Mutations at the interface of a nanobody and a tRNA methyltransferase

The starting design was a 118-residue nanobody (VHH) set against a mostly helical surface of tRNA (adenine(22)-N(1))-methyltransferase from Peptoniphilus. All structures and binding changes described here were computed, and none was measured in the lab.

Target sequence: MIKLSKRLRAIVNFCDKNKIIADIGTDHGFVPNFLYEEDYNRKIIATDISLNSLNKAIEFSELRGNKGKIEHIVCNGLEKIPPVDQIIIAGMGGILISKILDRDFEKARQAEKLILQPMQQVDYLRKFLYDKGFKILDEKIVFEDNKFFHIIVANYKAIKEEYRDIDLKVSKLLRNRKDKDLIEFLKYLINYNIFIIENIEGSSTRSIYKKDKLREENIELKEILDEVQK

Starting design: ELQLVESGGGLVQAGGSLTVSCAASGFTSSISYNHWSRQAPGKERELVATILPGIPPNYADTVKGRFTISRDNAKNTLYLQMNSLKPEDTAMYYCARLHIGDVDHYYWGQGTQVTVSG

A model of the two together, with the target as the first chain:
Amino acid sequence: MIKLSKRLRAIVNFCDKNKIIADIGTDHGFVPNFLYEEDYNRKIIATDISLNSLNKAIEFSELRGNKGKIEHIVCNGLEKIPPVDQIIIAGMGGILISKILDRDFEKARQAEKLILQPMQQVDYLRKFLYDKGFKILDEKIVFEDNKFFHIIVANYKAIKEEYRDIDLKVSKLLRNRKDKDLIEFLKYLINYNIFIIENIEGSSTRSIYKKDKLREENIELKEILDEVQK
Amino acid sequence: ELQLVESGGGLVQAGGSLTVSCAASGFTSSISYNHWSRQAPGKERELVATILPGIPPNYADTVKGRFTISRDNAKNTLYLQMNSLKPEDTAMYYCARLHIGDVDHYYWGQGTQVTVSG
Repeated sequence: MIKLSKRLRAIVNFCDKNKIIADIGTDHGFVPNFLYEEDYNRKIIATDISLNSLNKAIEFSELRGNKGKIEHIVCNGLEKIPPVDQIIIAGMGGILISKILDRDFEKARQAEKLILQPMQQVDYLRKFLYDKGFKILDEKIVFEDNKFFHIIVANYKAIKEEYRDIDLKVSKLLRNRKDKDLIEFLKYLINYNIFIIENIEGSSTRSIYKKDKLREENIELKEILDEVQK
Repeated sequence: ELQLVESGGGLVQAGGSLTVSCAASGFTSSISYNHWSRQAPGKERELVATILPGIPPNYADTVKGRFTISRDNAKNTLYLQMNSLKPEDTAMYYCARLHIGDVDHYYWGQGTQVTVSG
């Protein structure tokens, strides 16, 4: 079996058996080959905008004995993919993921499942999903390499959920589940805000305002932390 | 019991190097805001360096470029590498770890003495 990072393992664990799966921006091709070797009934499409990156994925498939088993497509986002059941978009910023989904919205909304892993701007991606009528079905937080990675699973429901600003930063699903990794992420956010407060110099009106906003956020985060730990 | 224990202090000549360390025990979370502070005789305690996972460390201007803070998560140990030491760096060095709870507070070690002779 291909050895995947904790982050990539969490992503592939959301993929179902016997499905047509597209891995967008596959990079080295570890995910497509793992998914195929896990279940030979899957049809795997692997894409990348860079021919050089996709050639590495093709080479890796040949080394694994999977030549001709994975469809490799050079394209930007979802442009040239056929109809698929599940779409993986991982290792990109939340704004870029949102743009990819918006640009080819019909393909995005027709997928049974989107498996999304933003490297940053997670709040932007959650806002996009809520505003466009996607339902967040599941989430996972992974701590690896001193970073928190967020995996968001969604599909289109044509229902615009109400949300608070903090819901964009802190998963509603994981709060309801009292998720242990969310508890650690909440502690990180509180610690981060205290770090910023303690390292802002000066007594200007702007500095005081910024510190006060961070203190207010920490009050809200601590209330959530208390709720989750009950 | 939650404990922080500093070690590695001692006497060193000006221009020399020294590493102090802070072993943490009883803490269950790997995510914490940590820092080194120091207190020279007759002076107030001052912040030296801060660390939080995933963010570049921050340093006091007086030590920037000479000191390096780091953390080994596997050993739950905080380090301060001090190079190009000056007599002005003579102080008791304390590690601290922020604890998030009903009331936020710092756990402090008892300190380790660094003396730079001239």

Residues are numbered sequentially along each chain, not by an antibody scheme. The binder's three CDR loops met the target helix that includes E184 through N199. In CDR1, Y33 lay against target N191 and F195 and hydrogen-bonded to E198, while I31 touched the target's aromatic F143, F148 and Y188. In CDR2, L52 and I55 together covered target Y188, N191, Y192 and F195. In CDR3, L98 and I100 reached target I194 and I190, respectively, and D104 formed a salt bridge with target K222. This design was the first running best.

1. The first mutant carried P56Y in CDR2 and I100F in CDR3, and its predicted binding trailed that of the running best by a wide margin. Binder P56 had made no lasting contact, whereas I100 had rested against target I190 and N191. The mutant could not be placed reliably on the target, so its contacts were unknown. The larger ring at 100 may have fitted poorly, or losing the proline may have loosened CDR2.

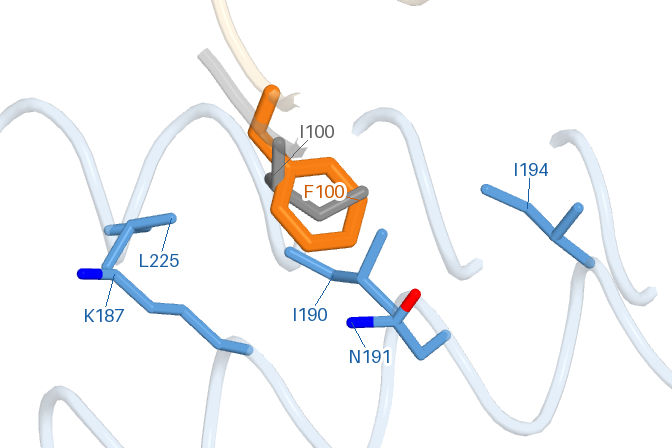
Binder mutation I100F near target K187, I190, N191 and I194, with the old side chain in gray, the new one in orange and target residues in blue. Throughout, dashed lines are the polar contacts of just the one model drawn; the description keeps to bonds found in a majority of the models.

2. S32A in CDR1 and I55R in CDR2 probably left the binder holding the target far less tightly, according to the prediction. Binder S32 had only grazed target N191, while I55 had lain against the rings of target Y192 and F195. No dependable binding arrangement emerged. Placing a charge at a hydrophobic contact may have been costly in this setting, but that could not be separated from the loss of the serine.

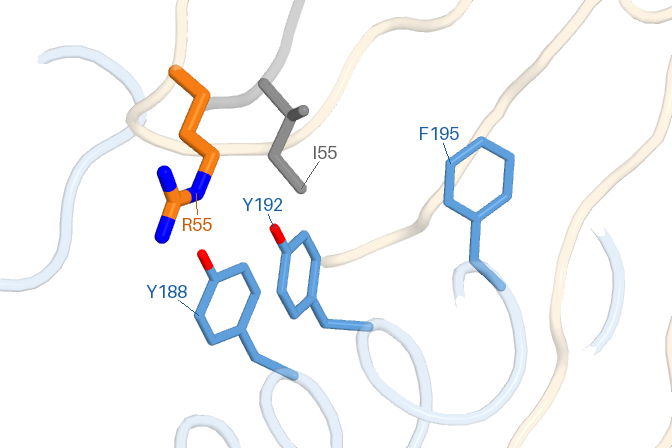
Binder mutation I55R beside target Y188, Y192 and F195.

3. With P53R and I55P in CDR2 and D104E in CDR3, predicted binding fell sharply. Binder P53 had touched target N146, I55 had covered target Y192 and F195, and D104 had paired with target K222. The mutant's position was too uncertain to assign contacts. Glutamate kept the negative charge, though with a longer reach, and removing one proline while adding another may have reshaped CDR2.

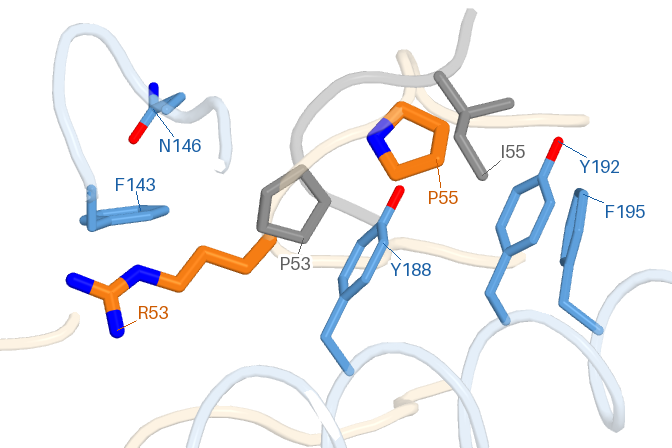
Binder mutations P53R and I55P with target N146, Y188, Y192 and F195.

4. The predicted affinity conferred by Y33F, L52I and H99D, one in each CDR, far exceeded that of the running best. The binder shifted on the target. Lacking the tyrosine hydroxyl, F33 gave up the hydrogen bond to target E198 and nestled among Y188, N191, Y192 and F195. Binder I52 met target Y192 and F195, where leucine had met Y188, N191 and Y192. Binder H99 had lacked a stable contact, but D99 made a backbone hydrogen bond to target N191, as residue 33 had done before. Elsewhere, binder H35 reached target F195, L47 reached target N199, and the P53 backbone bonded to target Y188. Binder S29, I31 and I55 lost contacts with target E184, Y188 and F195, respectively. Fuller burial of the ring at 33 was a plausible contributor, although no mutation was tested alone. All three were carried forward.

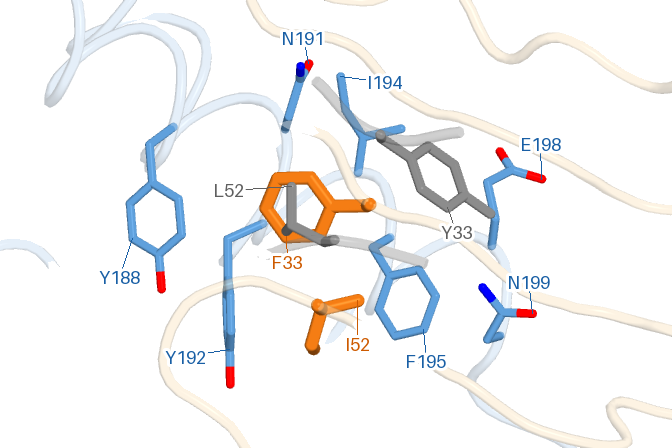
Binder mutations Y33F and L52I with target Y188, N191, Y192, F195 and E198.

5. The next mutant combined F33S in CDR1 with D99E and D104L in CDR3, which greatly worsened modelled binding. No credible complex was obtained. Serine was too small to replace the F33 ring among the target's aromatics. Binder D104 had touched target I194 and paired with K222, a salt bridge that leucine cannot form. Either loss could have mattered. The effect of D99E was harder to judge, since D99 had bonded to target N191 through its backbone.

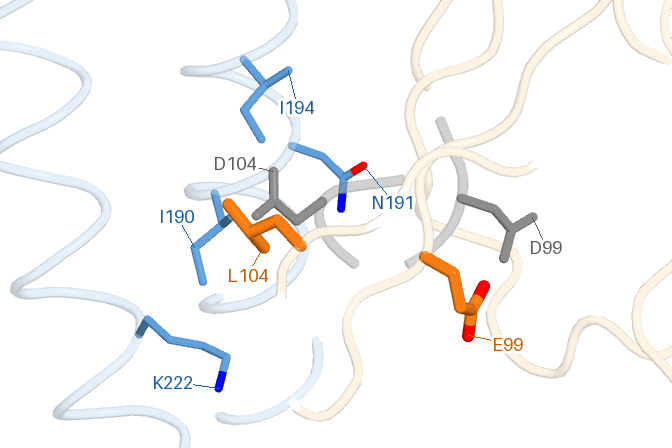
Binder mutations D104L and D99E with target I190, N191, I194 and K222.

6. When F33L in CDR1 and V103I in CDR3 were made, the binder was predicted to bind far worse. Its L33 still touched target Y188, N191, Y192 and F195. Binder I103 kept valine's contact with target K187 but not with I190, and binder D104 lost its backbone hydrogen bond to target N191. These modest changes did not fully explain the drop. Leucine may have reached the same neighbours without matching the fit of a flat aromatic ring.

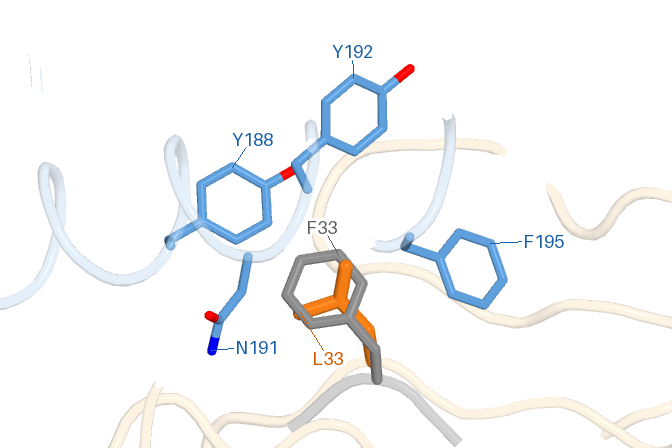
Binder mutation F33L among target Y188, N191, Y192 and F195.

7. Computed binding by the mutant with F33H in CDR1 and D99T in CDR3 lagged far behind that of the running best. Its placement was unreliable, leaving open whether the packing at binder position 33 or the backbone bond from 99 to target N191 survived. Histidine is aromatic but smaller and more polar than phenylalanine, and may have suited the target's hydrophobic patch poorly. The branched threonine could also have altered CDR3.

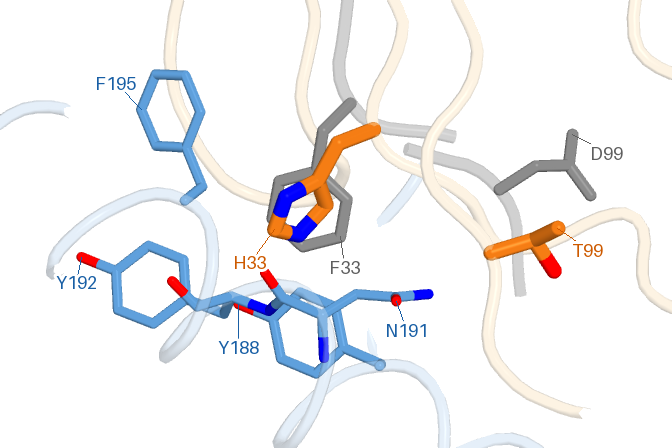
Binder mutations F33H and D99T with target Y188, N191, Y192 and F195.

8. I52Q, P53D and G54S, all in CDR2, were expected to leave the binder attached much less tightly. Binder I52 had covered target Y192 and F195, P53 had contacted target N146 and Y188, and G54 had shared a backbone-to-backbone hydrogen bond with target N146. New contacts could not be established. Polar side chains probably matched the aromatic surface poorly, and replacing both proline and glycine may have disturbed the turn of the loop.

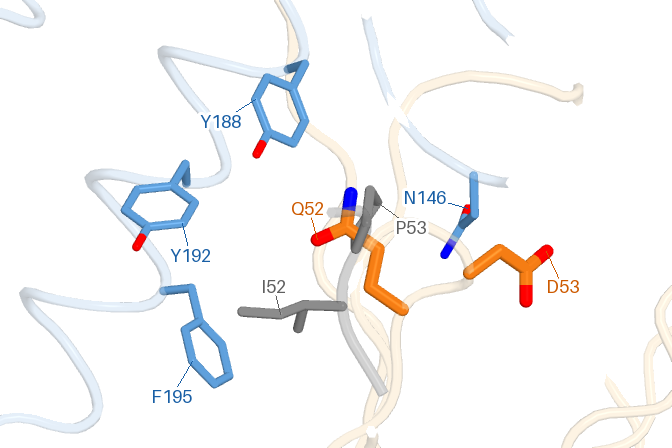
Binder mutations I52Q and P53D, overlaid on the earlier design's pose, with target N146, Y188, Y192 and F195.

9. With L98M and V103I in CDR3, predicted binding stayed about level. Binder L98 had touched target N191, I194 and F195, whereas M98 touched only N191. Binder I103 kept target I190 but lost K187. Binder F33 and H35 parted from target F195, P53 gained target F143, and D104 approached the like-charged target E198. A backbone bond to target N191 passed from binder D99 to D102. Gains and losses apparently balanced, and neither mutation was kept. The tolerance of V103I here suggested that F33L had been the greater liability in mutant 6.

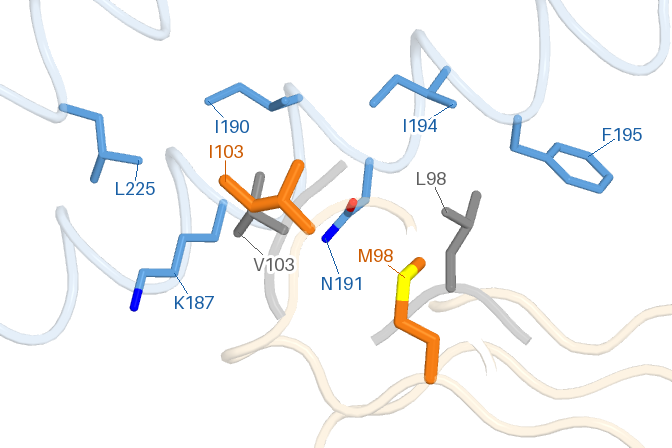
Binder mutations V103I and L98M with target K187, I190, N191, I194 and F195.

10. The affinity computed for P53L and G54E in CDR2, together with Y106L in CDR3, fell far short of that of the running best. Binder P53 and G54 had fitted against target Y188 and N146, while Y106 had leaned on target E198 and hydrogen-bonded to N199. The prediction gave no trustworthy orientation. As in mutant 8, the proline-glycine pair was gone, which again suggested a role for loop shape, although losing the tyrosine could also have been responsible.

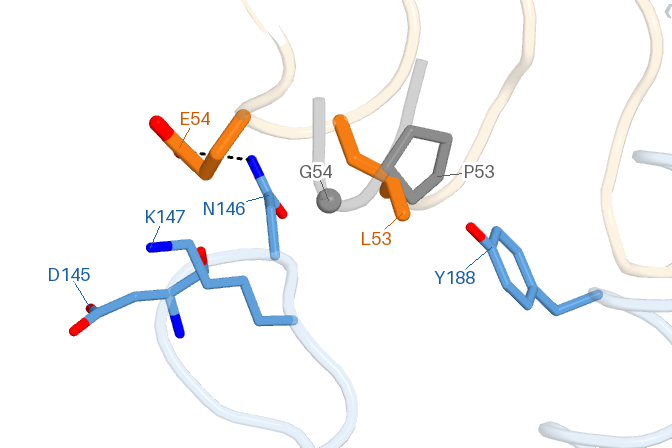
Binder mutations P53L and G54E with target D145, N146, K147 and Y188.

11. Another mutant paired S30R in CDR1 with I55R in CDR2, which improved predicted binding. Binder S30 had made no consistent contact, and R30 only brushed target N146. Binder R55 hydrogen-bonded to target Y192, against which isoleucine had simply packed. Binder I31 gained target E184, and L47 lost target N199. I55R had also appeared in mutant 2, but alongside S32A and at a stage when I55 still covered target F195. The later shift may have made room for a polar group, though the contribution of each arginine was unresolved. Both were carried forward.

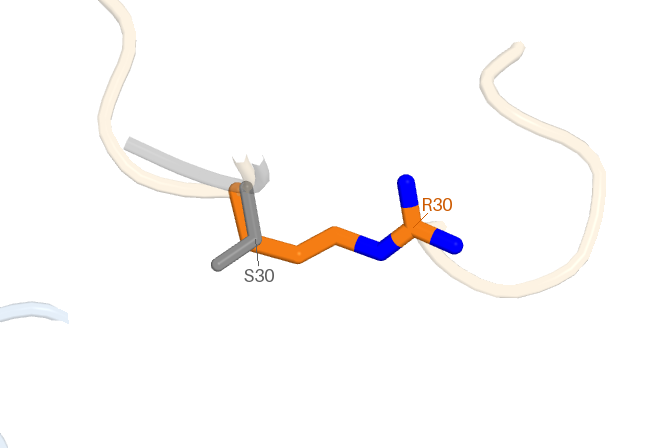
Binder mutation S30R, with no target residue near enough to be drawn.

12. When F33L and H35E in CDR1 and D99Y in CDR3 were introduced, the binder was expected to bind much worse. Its F33 and H35 had both rested on target F195, and the D99 backbone had bonded to target N191. No well-defined complex was found. The result fitted the earlier doubt about leucine at 33, but a carboxylate beside target F195 or a bulky tyrosine in CDR3 could have been harmful too.

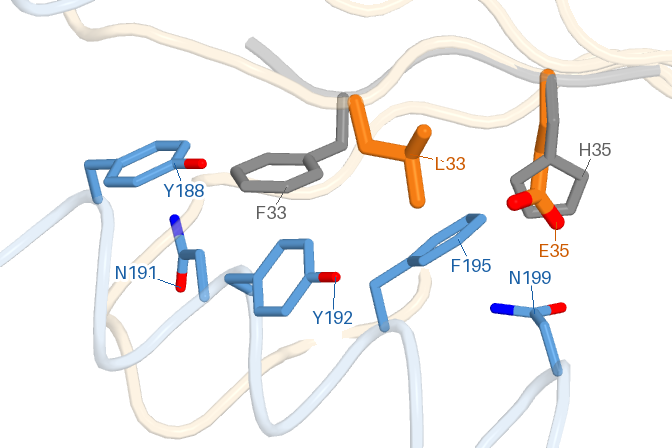
Binder mutations F33L and H35E, overlaid on the earlier design's pose, with target Y188, Y192, F195 and N199.

13. Predicted binding by the mutant with F33W, T50V and I100W, one in each CDR, was far below that of the running best. Binder W33 kept phenylalanine's neighbours, and V50 touched target F195 as threonine had. Binder I100 had lain against target E184, K187 and Y188, whereas W100 met F143, F148 and Y188. Binder R45 gained a salt bridge to target E198, and the G101 and D102 backbones bonded to target N191. However, binder I31 lost target F148 and E184, and I52 lost target F195. The large tryptophans may have displaced useful packing that the added contacts did not repay.

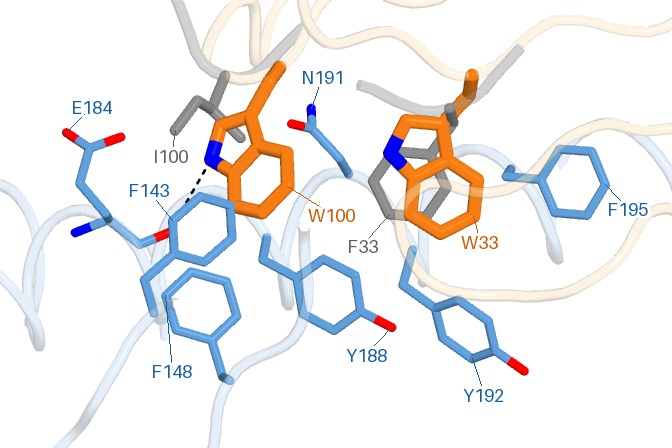
Binder mutations I100W and F33W with target F143, F148, Y188, Y192 and F195.

14. F33Y in CDR1 and L98G in CDR3 left the binder, as modelled, gripping the target far less tightly. Binder Y33 retained the ring's contacts and added hydrogen bonds to the backbone of target Y188 and Y192. Binder G98 scarcely reached target N191, whereas leucine had covered N191, I194 and F195. Binder D104 lost its packing against target I194 and K222 and its backbone bond to N191. Binder Y106 gained target F195, while E44 neared the like-charged target E201. Glycine may have left a gap and loosened CDR3, but a cost from burying the hydroxyl at 33 could not be excluded.

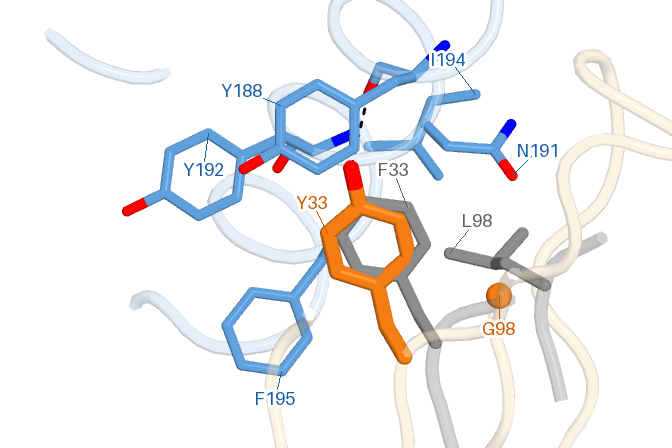
Binder mutations F33Y and L98G with target Y188, N191, Y192, I194 and F195.

The best design overall was mutant 11, which carried S30R, Y33F, L52I, I55R and H99D. Its interface was modelled with confidence, and its predicted binding far surpassed that of the starting design.

Final design: ELQLVESGGGLVQAGGSLTVSCAASGFTSRISFNHWSRQAPGKERELVATIIPGRPPNYADTVKGRFTISRDNAKNTLYLQMNSLKPEDTAMYYCARLDIGDVDHYYWGQGTQVTVSG

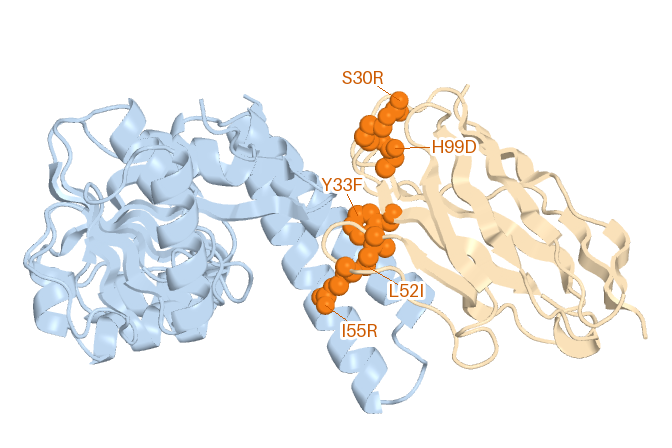
The whole final complex, with the target in pale blue, the binder in pale orange and the side chains that differ from the start as orange spheres.

The predictions favored a binder that covered target Y188, Y192 and F195 with well-fitted hydrophobic side chains: phenylalanine at binder position 33, flanked by isoleucine at 31, 52 and 100 and leucine at 98. Around this core, they favored keeping binder P53 and G54 against target N146, backbone hydrogen bonds from CDR3 to target N191, aspartate at 104 opposite target K222, and tyrosine at 106 beside target E198 and N199. Arginines at binder positions 30 and 55 were favored as a pair once the binder had shifted. The combinations to avoid were those that made residue 33 smaller, larger or more polar, replaced the proline-glycine pair, removed the side chain at 98, or put a large aromatic at 100. Because every mutant carried several mutations, these preferences at single positions remained inferences.